# A nanobody against a TusA family sulfurtransferase

The starting design is a 118-residue nanobody that sits against a helical surface and a neighbouring loop of a TusA family sulfurtransferase from a Calditrichota bacterium. All structures and outcomes here are computed by a structural model and, though plausible, have not been checked by experiment.

Target sequence: MTIVVSKCLDCRGMDVFVSILKLPAALAPLRKGEVLELLSDDPAAHLDIAAWSRLTGYKLLDIYAREDFTRFFIQK

Starting nanobody: QVQLVESGGGLVQAGGSLRLSCAASGSLSSNSLMGWYRQAPGKERELVAAIFLRNNSTYYADSVKGRFTISRDNAKNTVYLQMNSLKPEDTAVYYCAAAHEDEDRAYWGQGTQVTVSS

Predicted structure:
């Protein structure tokens, strides 16, 4: 499946709570329907990003786990 | 450096209320996020509520929505978690967390125990 990414926010090395702080600013310049890729290596990211997506209404389109980090695709 | 000190935990009967406070010592910019996590024994920690300091935007976990309210005093580096209609399932250690845009690690308090008895 091919997702067209409009912006990448690289938060590897950060606690996921810091990543959540950065998400609104990263999403703000995107148009509706455009996709932000978030990179995170925090083990808690799956739960916290899913919760954040559900509560804000931004869709979490896909999650691709790699060996040492996870890619989250978040639609504005 | 920022230190976070939680208070207000304790033992309460189901249906009751508690108010947690988290005081930050040190400076947090308006580009900061503060929030509450909880962790029950044998479970993963759960993000419960958070508030963006720039605009006071808030969000809550589904499990507490409608029952818990996060707020802050605009003049202080203090956030509050008002917990109403408490259930035994809310029993956990509650941790205050703060994130600042210039740092990779969040700040964490030592935690405060909340115990809800039936």
């Amino acid at each position: 499946m091919t997702i067209v990414v409009s912006k990448c926010l690289d938060c590897r090395g950060m606690d996921v709570f810091v990543s959540i702080l950065k998400l609104p600013a990263a999403l703000a310049p995107l148009r509706k329907g455009e996709v932000l890729e978030l990179l995170s290596d925090d083990p808690a990211a799956h739960l916290d990003i899913a919760a954040w997506s559900r509560l804000t209404g931004y869709k979490l389109l896909d999650i691709y786990a790699r060996e040492d980090f996870t890619r989250f695709f978040i639609q504005k | 450096q920022v230190q976070l000190v939680e208070s207000g935990g304790g033992l309460v009967q189901a249906g009751g209320s508690l108010r947690l406070s988290c005081a930050a010592s040190g400076s947090l910019s308006s580009n900061s996020l503060m929030g509450w996590y909880r962790q029950a024994p044998g479970k993963e920690r759960e993000l419960v509520a958070a508030i963006f300091l720039r605009n006071n935007s808030t969000y809550y976990a589904d499990s507490v929505k409608g029952r818990f309210t996060i707020s802050r005093d605009n003049a202080k580096n203090t956030v509050y978690l008002q917990m109403n209609s408490l259930k035994p399932e809310d029993t956990a250690v509650y941790y205050c967390a703060a994130a600042h845009e210039d740092e990779d690690r969040a700040y964490w308090g030592q935690g405060t125990q909340v115990t809800v008895s039936s």

Residues are numbered sequentially along each chain, not by an antibody scheme. The target's Phe17 is surrounded by the binder's Leu33, Tyr37, Leu47, Ala50, Ala97, Ala99 and Ala106. In CDR2, Phe52 rests on target Leu21 and Pro24, and Tyr59 on target Leu55. CDR3 makes backbone hydrogen bonds with target Asp15 and Lys22, while framework Tyr37 hydrogen-bonds to target Asp48.

Each mutant is built on the best design so far, called the current lead, and compared with it.

## 1. F52Y

F52Y in the binder is predicted to strengthen binding to the target. In CDR2, Phe52 packs against target Leu21 and Pro24. Tyrosine keeps that packing and adds hydrogen bonds to the target's Ile20 backbone and Trp52. The gain probably comes from the hydroxyl finding polar partners while the ring still covers a hydrophobic patch. This mutant becomes the current lead.

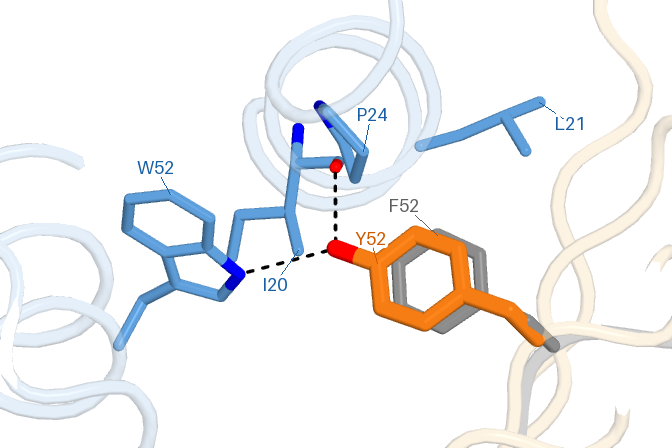
F52Y beside target Ile20, Leu21, Pro24 and Trp52, with the old side chain gray, the new one orange and target residues blue. Throughout, dashed lines are the polar contacts of just the one model drawn; the text counts only contacts that most of the models share.

## 2. E101L

With E101L, predicted binding comes out far weaker than for the current lead. Glu101, in CDR3, hydrogen-bonds through its backbone to target Lys22, whereas the mutant cannot be placed reliably on the target. Leucine has the same backbone groups, so that bond alone does not explain the loss. A greasy side chain may suit this loop position poorly. Glu101 stays.

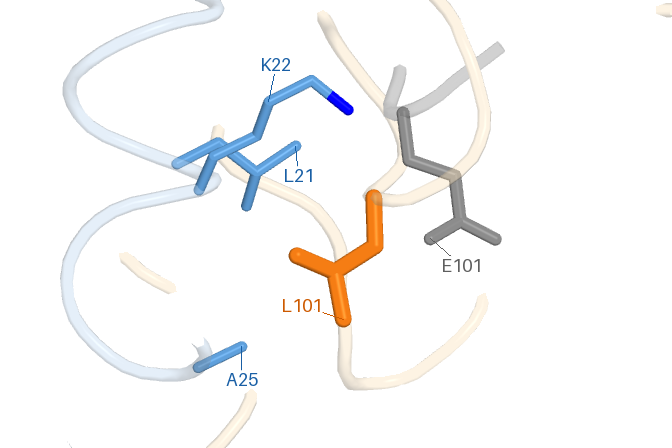
E101L with target Leu21, Lys22 and Ala25.

## 3. L33S and A99M

Per the model, L33S with A99M probably lowers affinity sharply. Leu33 in CDR1 covers target Phe17, Ile20 and Leu21, and Ala99 in CDR3 fits against Phe17, Val18 and Leu21. No dependable complex emerges for the mutant. Serine may leave hydrophobic surface uncovered, and methionine may crowd a tight space, but their effects cannot be separated. Neither is kept.

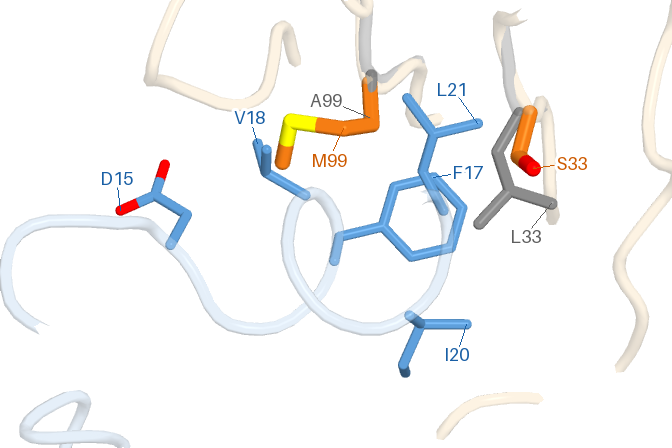
L33S and A99M laid onto the earlier design's pose, with target Asp15, Phe17, Val18, Ile20 and Leu21.

## 4. T58A and E103D

Following T58A and E103D, predicted affinity increases relative to the current lead. Binder position 58, in CDR2, has no persistent target contact as either threonine or alanine. Position 103, in CDR3, only grazes target Val18 before and after its acidic side chain is shortened. The backbone bond from binder Glu101 to target Lys22 disappears, so it is evidently dispensable. The contacts do not explain the gain, and both changes are carried forward together.

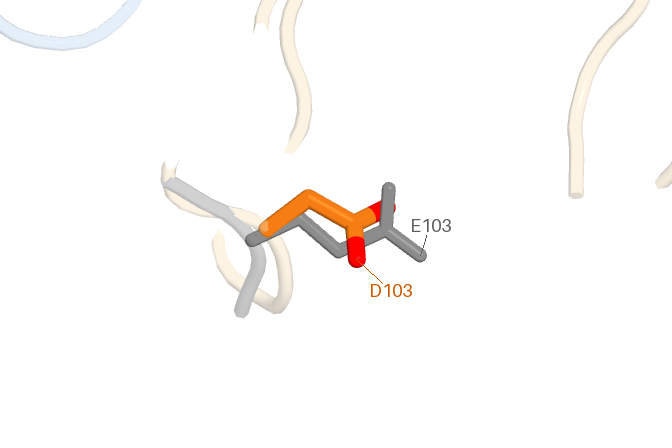
E103D, with no target residue close enough to be drawn.

## 5. Y52L

With Y52L, the modelled association seems to deteriorate severely. The binder's Tyr52 packs on target Ile20, Leu21 and Pro24 and hydrogen-bonds to the Ile20 backbone and Trp52. Leucine merely brushes Leu21. Hydrophobicity alone appears insufficient here, since leucine lacks both the ring's reach and the hydroxyl. Tyr52 stays.

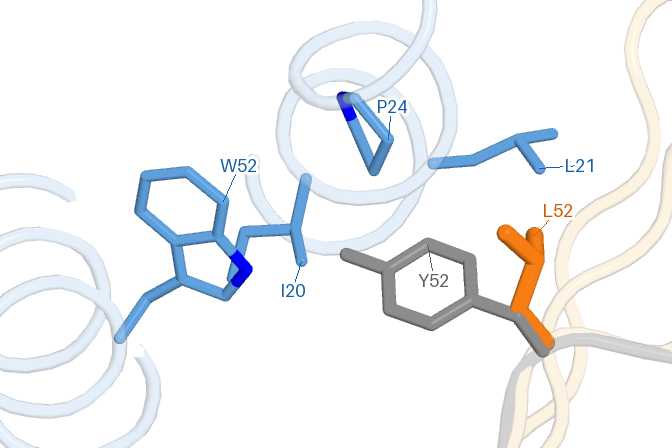
Y52L with target Ile20, Leu21, Pro24 and Trp52.

## 6. L33N and Y59D

L33N and Y59D in the binder are predicted to weaken binding greatly. In the current lead, Leu33 lies on target Phe17, Ile20 and Leu21, and Tyr59 on target Leu55 and Thr56. The mutant has no trustworthy binding position. Both changes put short polar groups against largely nonpolar surface, where shedding water is costly, so either could be responsible. The pair is discarded.

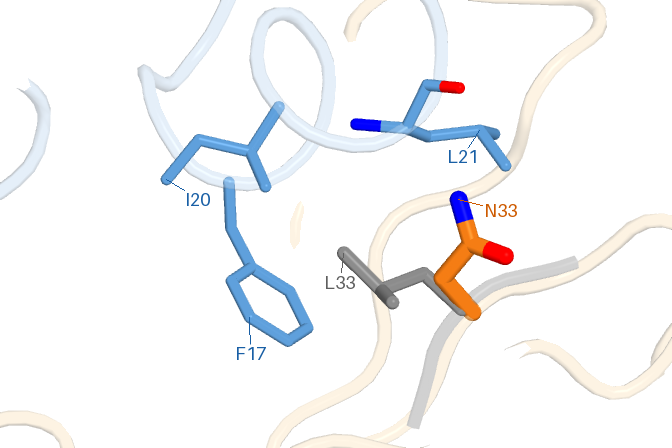
L33N laid onto the earlier design's pose, with target Phe17, Ile20 and Leu21.

## 7. G35P and A97D

With G35P and A97D, computed binding comes out far weaker than for the current lead. Gly35, at the end of CDR1, just reaches target Phe17, and Ala97, at the base of CDR3, packs against the same ring. The model finds no convincing fit for the mutant. Proline could distort the backbone, while aspartate would bring a charge up against the aromatic ring. Neither is tested alone, and neither is kept.

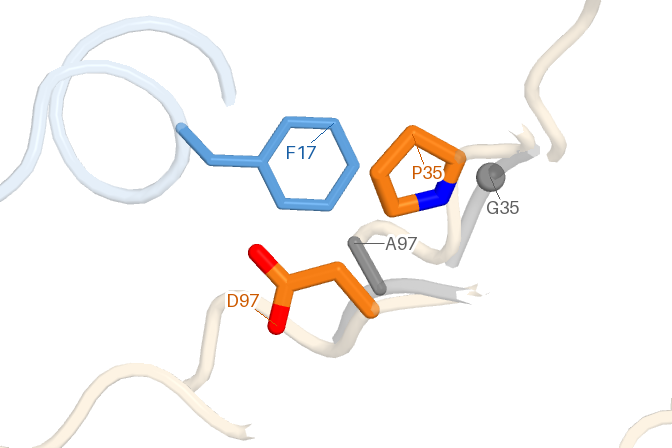
G35P and A97D laid onto the earlier design's pose, with target Phe17.

## 8. S29G and H100N

Per the model, S29G with H100N probably boosts affinity. Binder position 29, in CDR1, makes no lasting contact before or after. In CDR3, His100 grazes target Leu21, and Asn100 grazes both Val18 and Leu21. Elsewhere, the binder's Arg105 begins to pack on target Asp15. The loops may settle differently, although these small shifts do not show which change helps. This mutant becomes the current lead.

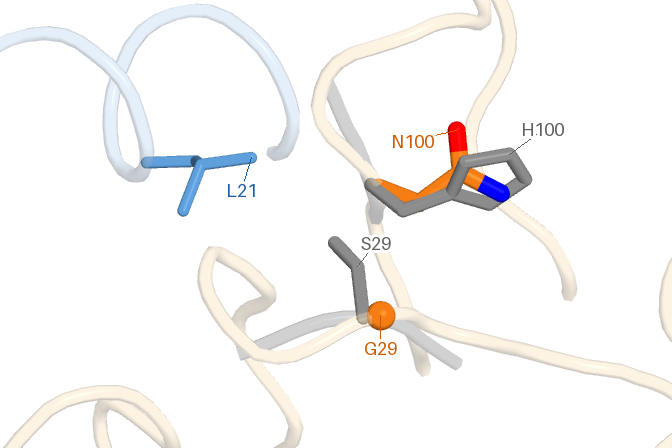
S29G and H100N with target Leu21.

## 9. A97I

Following A97I, predicted affinity decreases relative to the current lead. The binder's Ala97 packs on target Phe17, and isoleucine does the same without gaining another partner. Its branched bulk probably fits less comfortably beside the ring, even though the chemistry is suitably nonpolar. Ala97 stays.

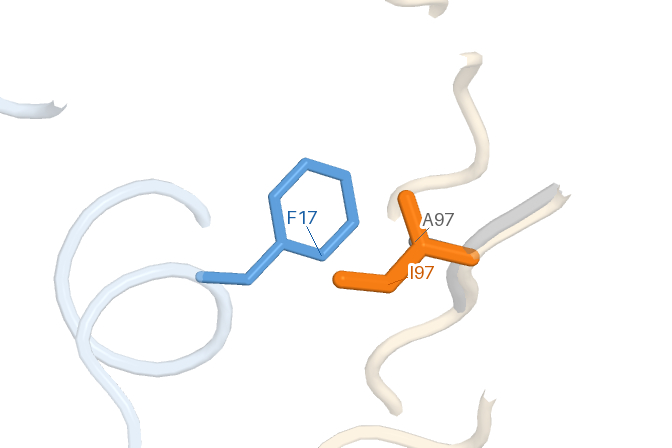
A97I with target Phe17.

## 10. N31I and A106R

With N31I and A106R, the modelled association seems to deteriorate sharply. Asn31 in CDR1 makes only glancing contact with target Leu21. Ala106 in CDR3 packs on target Asp15 and Phe17 and hydrogen-bonds to Asp15 through its backbone. The mutant's placement is too uncertain to give contacts. Arginine might seem a natural partner for Asp15, but it may be too long for this close approach, and N31I could also contribute. Both are dropped.

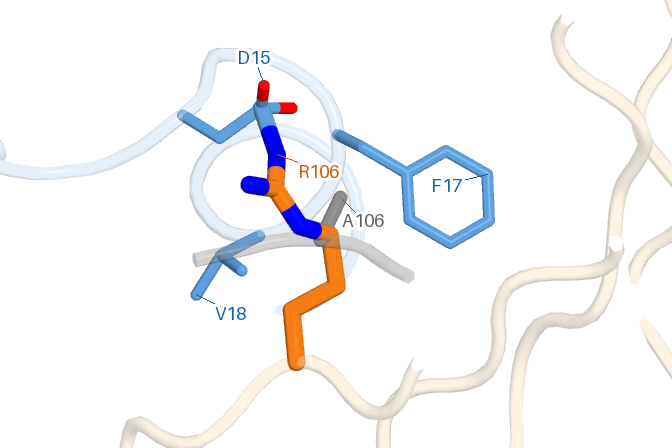
A106R with target Asp15, Phe17 and Val18.

## 11. L33G and Y52W

L33G and Y52W in the binder are expected to weaken binding severely. Leu33 and Tyr52 both cover target Ile20 and Leu21, with Leu33 also reaching Phe17. No reliable complex is found for the mutant. Glycine removes a packing side chain altogether, while tryptophan enlarges the ring and gives up the hydroxyl that bonds to the target. Either could account for the loss, and the current lead stands.

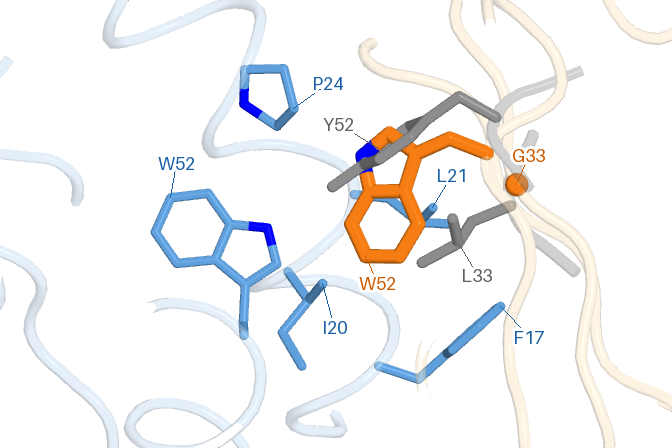
L33G and Y52W with target Phe17, Ile20, Leu21, Pro24 and Trp52.

## 12. G35S and E101D

With G35S and E101D, predicted binding comes out much weaker than for the current lead. The binder's Gly35 lightly touches target Phe17, and Glu101 now only skims target Leu21 and Lys22. Although both changes look mild, the mutant cannot be positioned with confidence, and these light contacts do not explain why. There may be no room for a side chain at 35, or CDR3 may depend on glutamate's length as well as its charge. Neither change is kept.

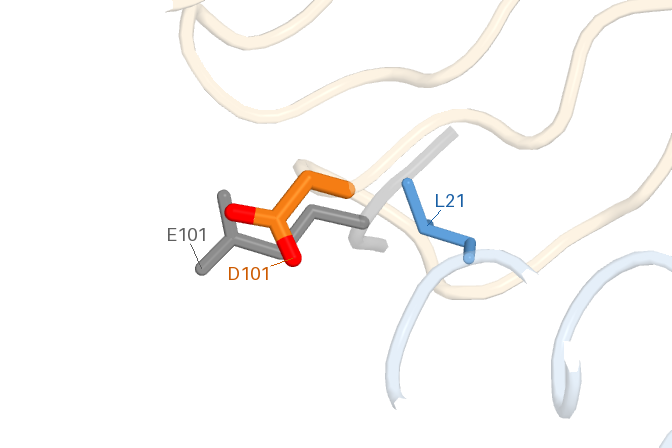
E101D with target Leu21.

## 13. A99I

Per the model, A99I probably lowers affinity by a wide margin. The methyl group of the binder's Ala99 nestles against target Phe17, Val18 and Leu21, and with isoleucine no credible binding arrangement remains. This change is made alone and keeps the position nonpolar, which points to size and shape as the problem. Ala99 stays.

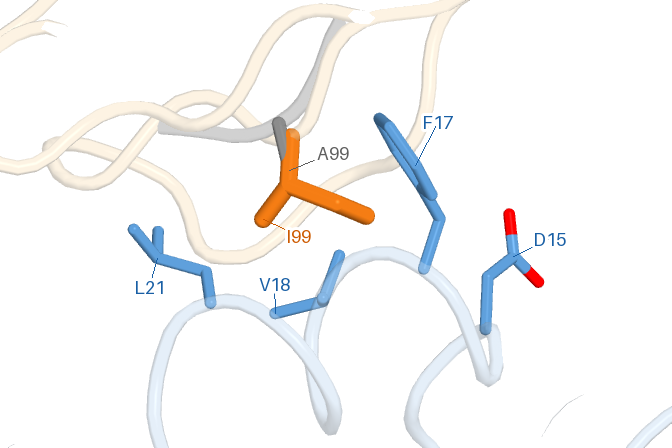
A99I laid onto the earlier design's pose, with target Asp15, Phe17, Val18 and Leu21.

## 14. D104M

Following D104M, predicted affinity is maintained at about the level of the current lead. Asp104 in CDR3 packs on target Met14 and forms a backbone-to-backbone hydrogen bond with target Asp15. Methionine preserves both and also reaches target Gly13. The main chain seems to do the important work, which would explain why such different side chains perform alike. With no clear gain, Asp104 stays.

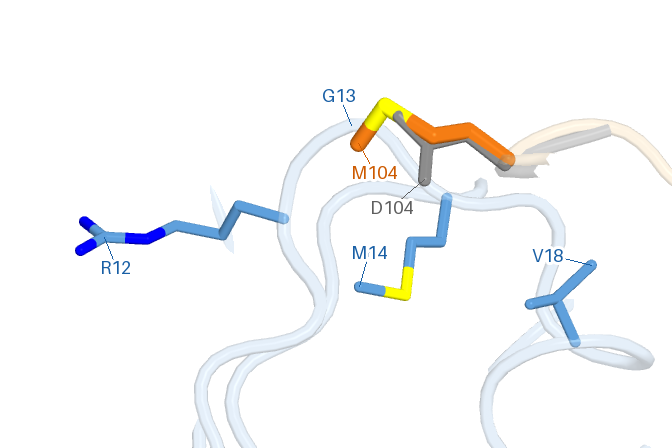
D104M with target Arg12, Gly13, Met14 and Val18.

## 15. D104N and A106Y

With D104N and A106Y, the modelled association seems to deteriorate greatly. The binder's Asp104 and Ala106 both hold target Asp15 through backbone hydrogen bonds, but the mutant yields no dependable structure of the complex. Since position 104 accepts methionine, suspicion falls more on the bulky tyrosine beside target Asp15 and Phe17. That fits the result with arginine at 106, though neither mutant isolates the position. Both changes are discarded.

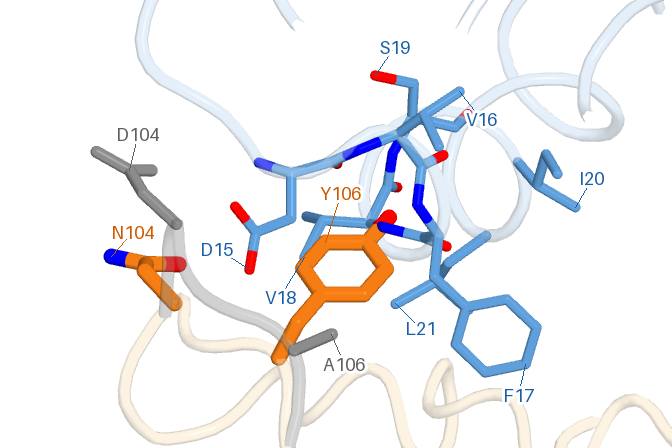
D104N and A106Y laid onto the earlier design's pose, with target residues Asp15 through Leu21.

## 16. A99K and D103M

A99K and D103M in the binder are predicted to weaken binding sharply. Ala99 sits against target Phe17, Val18 and Leu21, whereas Asp103 hardly reaches Val18. The mutant's position on the target is unresolved. Lysine brings length and charge to a hydrophobic spot that already rejects isoleucine, making it the likelier cause, although D103M is not tested separately. The current lead stands.

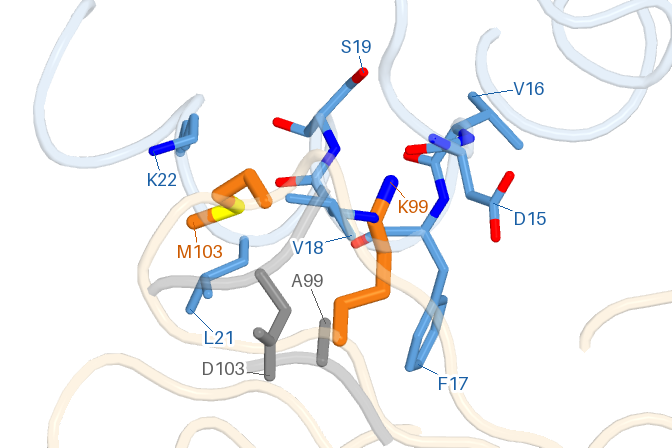
A99K and D103M laid onto the earlier design's pose, with target Asp15, Val16, Phe17, Val18, Ser19, Leu21 and Lys22.

## 17. Y52F and Y59R

With Y52F and Y59R, computed binding comes out far weaker than for the current lead. The binder's Phe52 still packs on target Leu21 and Pro24, but loses contact with Ile20 and the hydrogen bond to Trp52. Arg59 keeps Tyr59's contact with target Leu55 but not with Thr56. Undoing F52Y probably explains part of the loss, and arginine may cover this patch less well than a ring does. Neither change is kept.

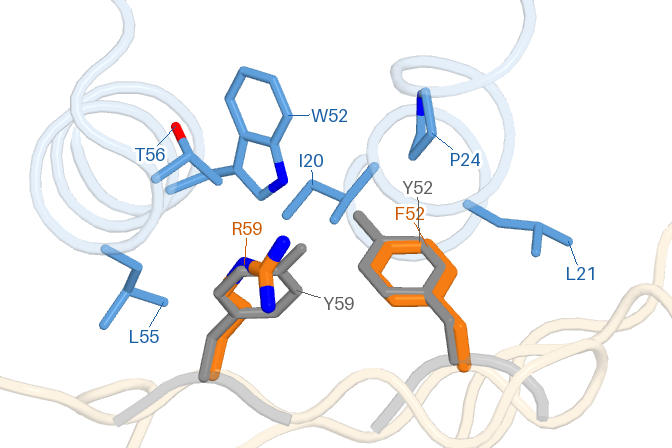
Y52F and Y59R with target Ile20, Leu21, Pro24, Trp52, Leu55 and Thr56.

## What the target asks of a binder

The best design is mutant 8, which carries S29G, F52Y, T58A, H100N and E103D. Its predicted binding is far stronger than that of the starting design, and its interface is modelled with confidence.

Final nanobody: QVQLVESGGGLVQAGGSLRLSCAASGSLGSNSLMGWYRQAPGKERELVAAIYLRNNSAYYADSVKGRFTISRDNAKNTVYLQMNSLKPEDTAVYYCAAANEDDDRAYWGQGTQVTVSS

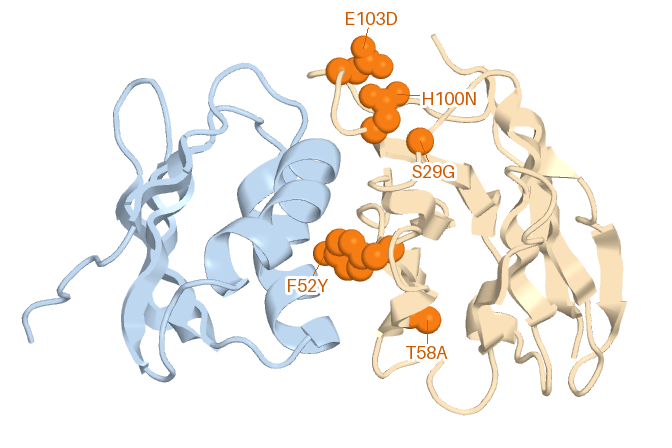
The whole final complex, with the target pale blue, the binder pale orange and side chains that differ from the start shown as orange spheres.

The predictions favor close nonpolar packing around the target's Phe17 and Leu21. On the binder, that means small alanines at 97 and 99, and probably alanine at 106, glycine at 35 and leucine at 33, although those three are only changed in pairs with other positions. At binder position 52, tyrosine is preferred, with its ring on target Ile20, Leu21 and Pro24 and hydrogen bonds to the Ile20 backbone and Trp52. Binder Tyr59 extends the packing to target Leu55 and Thr56.

Polar contacts complete the modelled interface. Binder positions 104 and 106 hold target Asp15 through their backbones, with some freedom of side chain at 104, and Arg105 hydrogen-bonds to the target's Gly13 backbone. In the framework, which no mutant alters, Tyr37 hydrogen-bonds to target Asp48 and Arg45 forms a salt bridge with it.

The predictions argue against adding bulk or charge around target Phe17, stripping away its hydrophobic cover, or giving up the tyrosine at binder position 52. They also favor keeping the binder's Glu101, even though its contacts do not reveal why.